Scientist: An arginine on one of the target's loops meets a glutamate and two leucines of the binder. The target is 2-amino-4-hydroxy-6-hydroxymethyldihydropteridine pyrophosphokinase, a folate-pathway enzyme, from a Deltaproteobacteria bacterium.

Its sequence is: MVHEVVIGLGSNIRPETHLELAVKELESRFSVSRRSSWSRTEPVGITDQPDFFNGAVLLKTNLEQNALKRMLREIEDQMGRDRSLPKSGPRVIDLDILIWNREVVDEDYYERDFLRKGVAEILPDFEAN

The starting minibinder, of 78 residues, is: MRVKELRGVSKEAVAYAYAGFIQLARERGESYEEARRRLERMVEEDPERALEEAFEELAETENGEWPRRQLERIRRRR

Predicted structure:
Amino acid sequence: MVHEVVIGLGSNIRPETHLELAVKELESRFSVSRRSSWSRTEPVGITDQPDFFNGAVLLKTNLEQNALKRMLREIEDQMGRDRSLPKSGPRVIDLDILIWNREVVDEDYYERDFLRKGVAEILPDFEAN
Amino acid sequence: MRVKELRGVSKEAVAYAYAGFIQLARERGESYEEARRRLERMVEEDPERALEEAFEELAETENGEWPRRQLERIRRRR
Repeated sequence: MVHEVVIGLGSNIRPETHLELAVKELESRFSVSRRSSWSRTEPVGITDQPDFFNGAVLLKTNLEQNALKRMLREIEDQMGRDRSLPKSGPRVIDLDILIWNREVVDEDYYERDFLRKGVAEILPDFEAN
Repeated sequence: MRVKELRGVSKEAVAYAYAGFIQLARERGESYEEARRRLERMVEEDPERALEEAFEELAETENGEWPRRQLERIRRRR
């Protein structure tokens, strides 16, 4: 079964570099058909850190959702993500499943304008509700 | 490596500096493990100097504005 998946990407540590590396890694493992532009956003929670850059990619995979989550975590680890830090703090890369087969699976989509912007760029006909 | 607040710079800013230092080293050809271990030795020998060096390198990049402000905080402390 082939799944259509939107992956959200975020970084605030040399973000242009890390976002491009993450896209290349995803392209090496999956059929990536679209990618959004990057949006700059101010940090929420812990404000003593640089702005984030965020975006999205559209890919297809025959992995099930949990297996994809594990592979995304492996990519984050390979890129040097330090998981001992607070989740709201600085990070090299975030890779999250936002949309699974046209269904929103990350509730942050509803909370964050930049996530909706990235999705609209790669799925312009998408309606969550 | 344990990240802590240092010389008036928050632990989040220290974490940023360490991660950024490692990434710059990787861009120059070091593996993640090589860069991490080199940084660990720098921090063990002189944690304040290691932090300063990390921010000095990051301040010279396209993303250098915020690192420069952290560097100024460190230098103001002595």

Colleague: That is the target's Arg14. The structures and binding changes here all come from computation, and none is an observation. Each variant is compared with the template, the best design up to that point.

Scientist: Glu27, in the binder's first helix, forms a salt bridge with that arginine. How does E27R affect the bound state?

Colleague: It is predicted to be destabilised. No reliable pose emerges, probably because an attraction gives way to two positive charges facing each other.

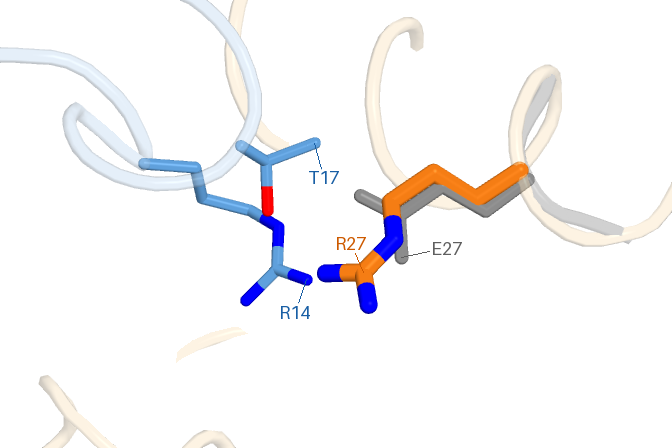
E27R laid onto the earlier pose, with the old side chain gray, the new one orange, and target Arg14 and Thr17 blue. Each close-up shows one of several predicted models, with close polar atoms joined by dashes; only those that persist from model to model count as bonds in the text.

Scientist: Tyr16, in the same helix, rests against the target's Ile13, Pro50 and Pro90. Is Y16L worse at binding than the template?

Colleague: Yes, it is predicted to be far worse, and its placement is uncertain. Leucine is hydrophobic, but presumably lacks the reach and flat face that let a ring lie against prolines.

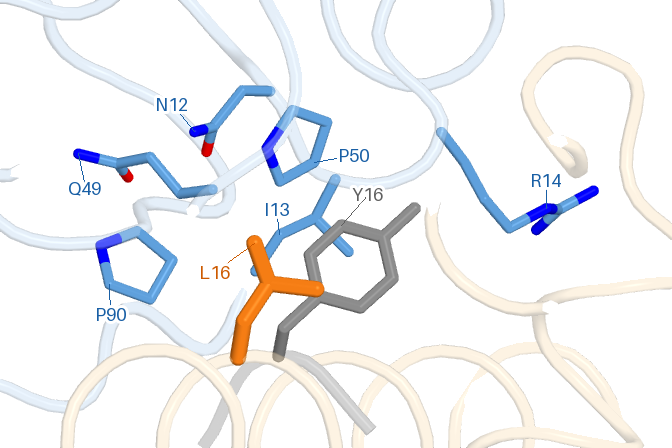
Y16L, with target Ile13, Pro50 and Pro90.

Scientist: Leu24, also in the first helix, lies against the target's Arg14. Would you label L24E a gain, a loss or neutral?

Colleague: A predicted loss, with no dependable pose. An acid beside an arginine sounds attractive, but this position may need to cover the arginine with a nonpolar surface.

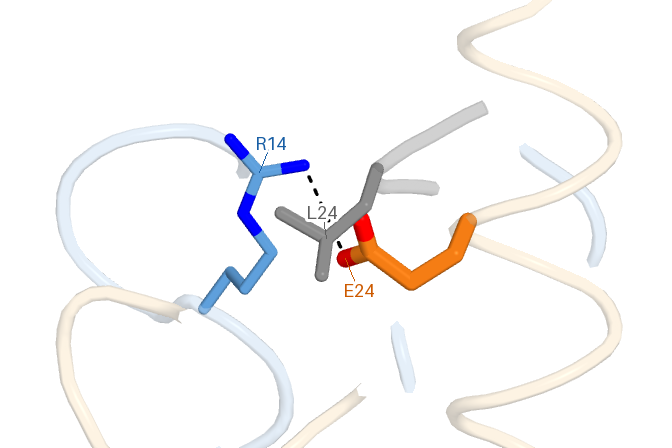
L24E, with target Arg14.

Scientist: Suppose L24I replaces that same leucine on the target's Arg14. What happens to binding?

Colleague: It is expected to weaken, and the docking is uncertain. Isoleucine branches closer to the backbone, which suggests that shape matters here along with hydrophobicity.

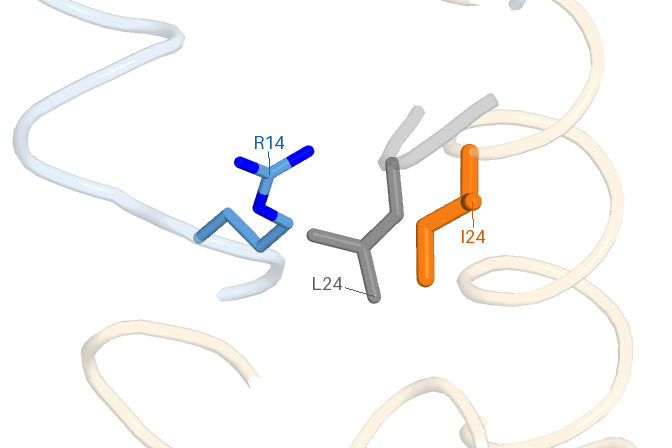
L24I, with target Arg14.

Scientist: Back to Glu27 and its salt bridge to the target's Arg14. Does E27Y give better affinity than the template has?

Colleague: No, far poorer predicted affinity, without a trustworthy pose. Tyrosine can stack on arginine, but its bulk apparently cannot stand in for the negative charge.

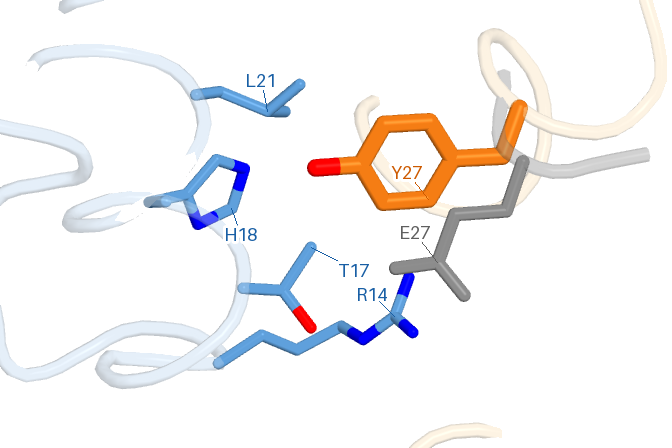
E27Y, with target Arg14, Thr17, His18 and Leu21.

Scientist: Ser10, in the loop before the binder's first helix, hydrogen-bonds to the target's Asp48. Does the binder do better with S10N?

Colleague: No, worse in the prediction, and the complex is poorly defined. Asparagine can donate hydrogen bonds too, but perhaps not with the geometry of serine's short hydroxyl side chain.

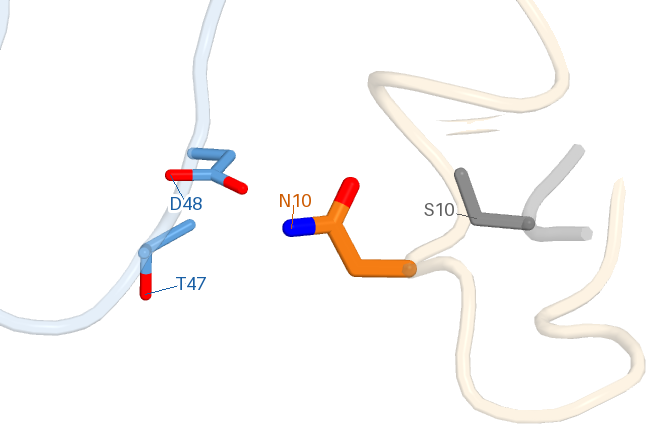
S10N, with target Thr47 and Asp48.

Scientist: Glu60, in the third helix, has no lasting contact with the target. What is the impact of E60G on the bound state?

Colleague: The modelled bound state is essentially unaltered. Glycine makes no steady contact either, so the interface probably has little to lose here. The template keeps Glu60.

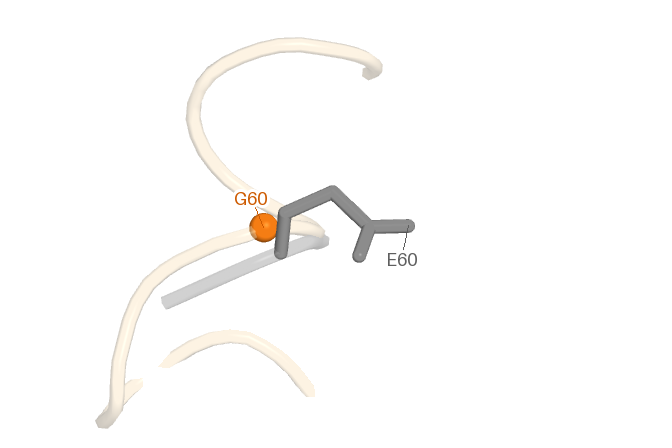
E60G, with no target residue near enough to draw.

Scientist: Y16K puts lysine in place of the ring on the target's Ile13, Pro50 and Pro90. Is that variant worse?

Colleague: Yes, its computed binding is worse, with no clear pose. A flexible, charged chain seems a poor match for this nonpolar patch.

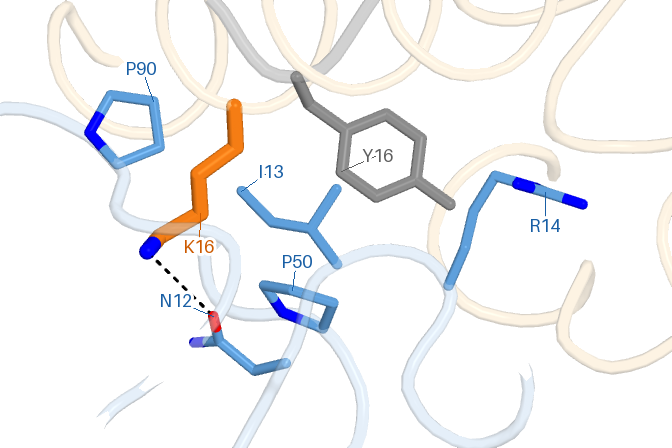
Y16K, with target Ile13, Pro50 and Pro90.

Scientist: Gln23, in the first helix, leans on the target's His18 and hydrogen-bonds to it. Is Q23S a gain, a loss or neutral?

Colleague: A large predicted gain, and the change enters the template. Ser23 gives up His18 and hydrogen-bonds to the target's Arg14 instead. The shorter side chain may let that arginine settle against the helix while offering it another polar partner.

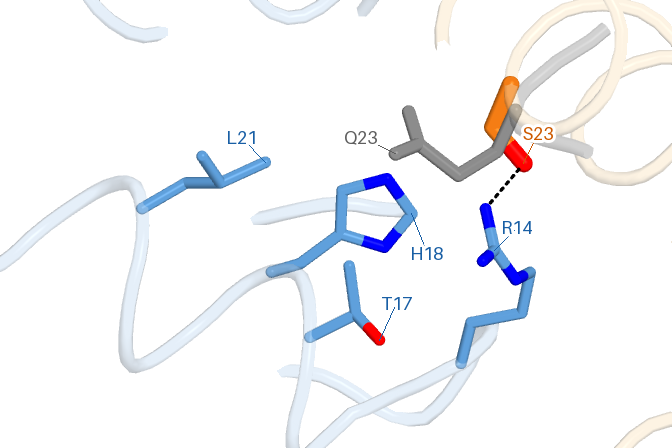
Q23S, with target Arg14, Thr17, His18 and Leu21.

Scientist: Suppose L24A goes into this new template, where Leu24 still touches the target's Arg14. What happens?

Colleague: Binding is expected to weaken sharply, and no convincing pose remains. Alanine's methyl group is probably too small to support the arginine as leucine does.

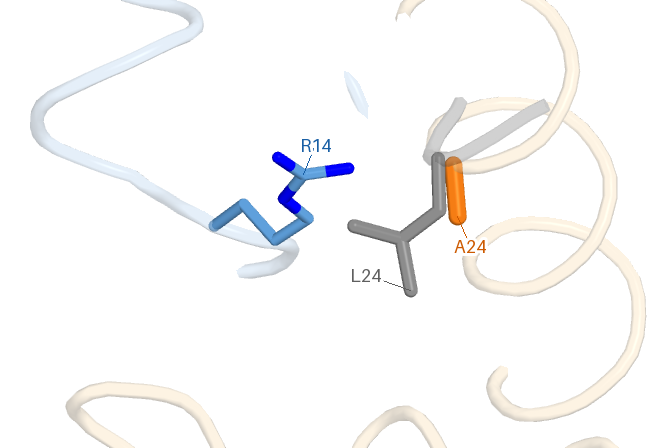
L24A, with target Arg14.

Scientist: Does E27K, replacing the glutamate paired with the target's Arg14, give better affinity?

Colleague: No, the computed affinity is far poorer. The binder adopts a different pose, in which Lys27 has no stable contact with the target. Arginine, tyrosine and lysine all lack the negative charge, which is likely the common problem.

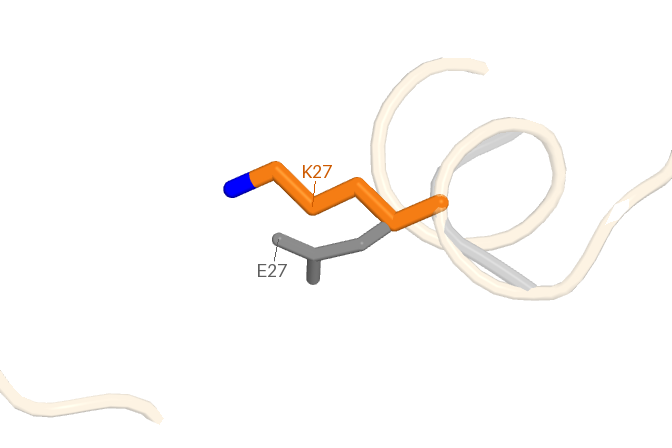
E27K, with the old binder laid onto the new pose and no target residue near enough to draw.

Scientist: Arg73, in the fourth helix, makes a salt bridge with the target's Asp48. Does R73K improve binding?

Colleague: No, it is predicted to be about the same, so Arg73 stays. Lys73 only grazes Asp48. Either the bridge contributes little or a nearby positive charge is enough.

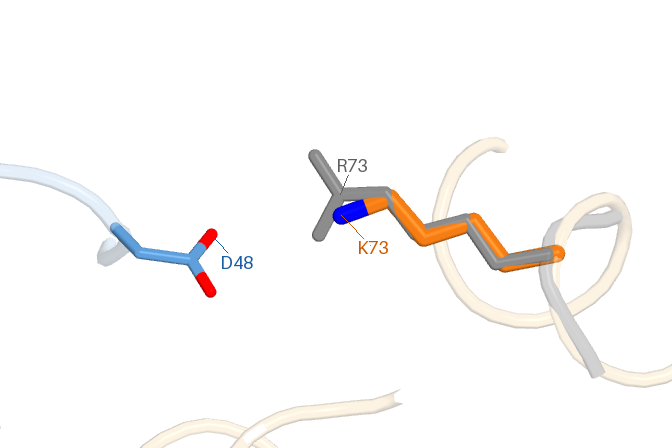
R73K, with target Asp48.

Scientist: Glu52, in the third helix, makes no regular contact with the target. How does E52R affect the bound state?

Colleague: It is all but unaltered in the model, and Glu52 is retained. Arg52 finds no steady partner on the target either, so the charge reversal is probably too remote to matter.

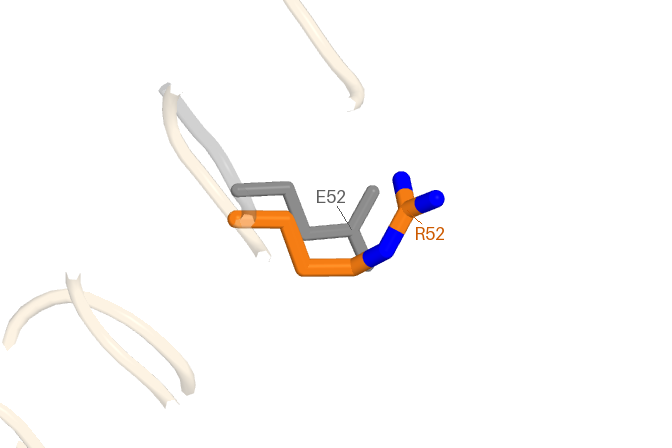
E52R, with no target residue near enough to draw.

Scientist: Y16W changes the ring that sits on the target's Ile13, Pro50 and Pro90. Is it worse than the template?

Colleague: Yes, it is predicted to be worse. Trp16 keeps those contacts, touches the target's Asn12 and hydrogen-bonds to its backbone. Elsewhere, binder Arg26 gains a hydrogen bond to the backbone of target Met79, while binder Asn63 loses its bond to target Glu16. The larger ring may nudge the binder out of place, though the contacts alone don't explain the decline.

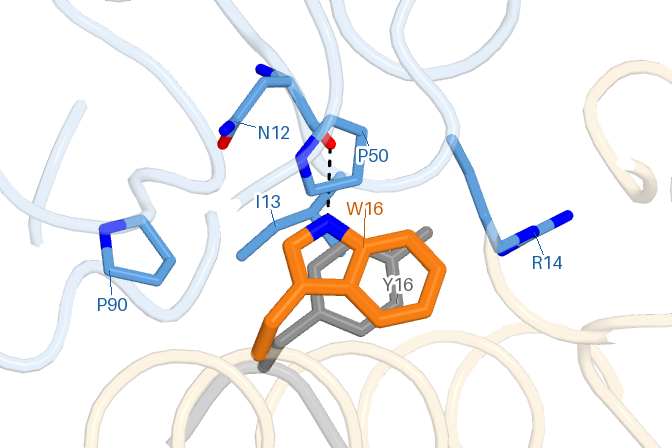
Y16W, with target Asn12, Ile13, Pro50 and Pro90.

Scientist: Glu12, early in the first helix, presses on the target's Ile46 and Pro90. Is E12A a gain, a loss or neutral?

Colleague: A predicted gain, and it joins Q23S in the template. Ala12 merely brushes the target's Ile46, Asp48 and Pro90, and binder Arg26 picks up the bond to the backbone of target Met79. Plausibly it helps to remove an acid from nonpolar surroundings close to Asp48, and alanine also suits a helix.

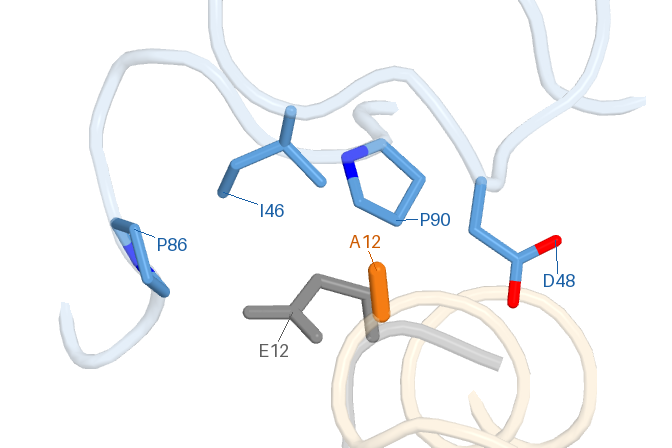
E12A, with target Ile46, Asp48, Pro86 and Pro90.

Scientist: Suppose S10A now replaces the serine bonded to the target's Asp48. What happens to binding?

Colleague: It is expected to weaken greatly. Ala10 has no steady contact, and although binder Ala12 now sits against target Pro90, binder Arg26 loses its bond to target Met79. Taken with the asparagine variant, this suggests a need for a small, well-placed hydroxyl.

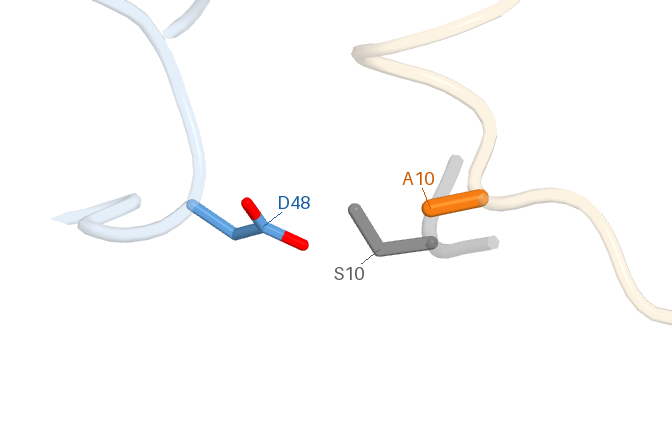
S10A, with target Asp48.

Scientist: Does L24Q, in place of the leucine against the target's Arg14, give better affinity?

Colleague: No, far poorer predicted affinity. Yet Gln24 still lies on Arg14 and adds a hydrogen bond to it, and binder Asn63 now touches target Pro15. Those contacts don't account for the loss. Since glutamate, isoleucine and alanine also fare worse, I infer that leucine's size, shape and nonpolar surface all count.

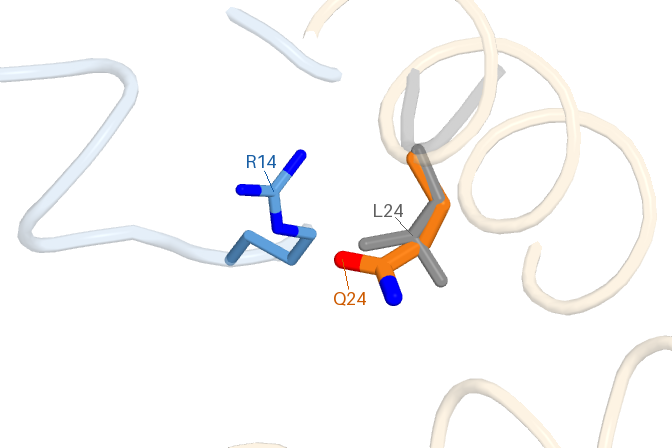
L24Q, with target Arg14.

Scientist: Trp66, in the fourth helix, covers the target's Asp48, Gln49 and Pro50. Does the binder do better with W66Y?

Colleague: No, computed binding is about the same, so Trp66 stays. Tyr66 covers the same stretch and hydrogen-bonds to the backbone of Asp48, and binder Gln70 also gains a bond to that aspartate. The new bonds may only offset the smaller ring, or may add little.

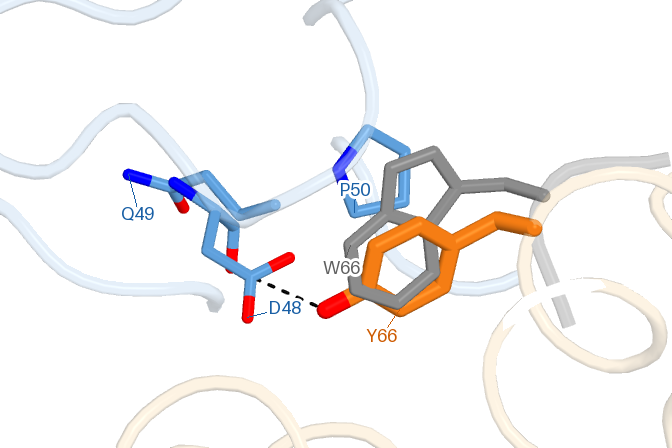
W66Y, with target Asp48, Gln49 and Pro50.

Scientist: Which design is best overall?

Colleague: The one carrying Q23S and E12A. It is predicted to bind far better than the starting design, and its interface is modelled with confidence.

Its sequence is: MRVKELRGVSKAAVAYAYAGFISLARERGESYEEARRRLERMVEEDPERALEEAFEELAETENGEWPRRQLERIRRRR

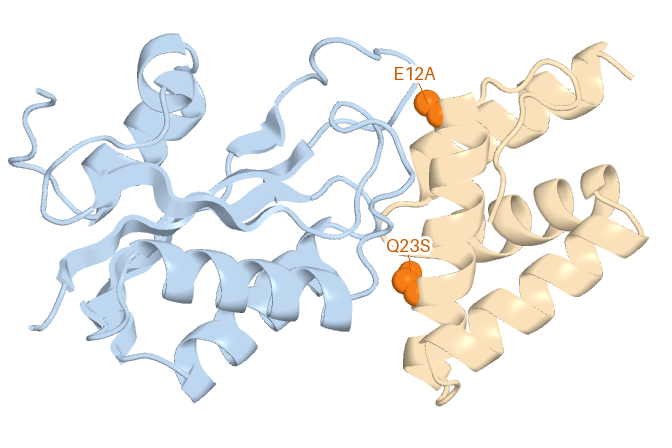
The final complex, with the target pale blue, the binder pale orange, and the side chains changed by E12A and Q23S as orange spheres.

Scientist: So what does this target want from a binder?

Colleague: The predictions favor surrounding the target's Arg14 with an acid at binder position 27, leucine at 24 and a small polar serine at 23, which bonds to it through both side chain and backbone. They also favor tyrosine at 16 on the target's Ile13, Pro50 and Pro90, serine at 10 for the target's Asp48, and alanine over glutamate at 12. Position 66 accepts either aromatic tried, and 73 either positive residue.

Other modelled contacts go untested, including binder Leu58 on target Arg14 and binder Arg26 on the backbone of target Gln78 and Met79. So does a possible repulsion between binder Glu62 and target Glu16.

The predictions argue against a positive or aromatic residue at 27, a polar, smaller or differently branched one at 24, and trading away Tyr16 or Ser10. An extra hydrogen bond is not enough to justify a change: at 16 and 24, the residues that add one are predicted to bind less well than those they replace.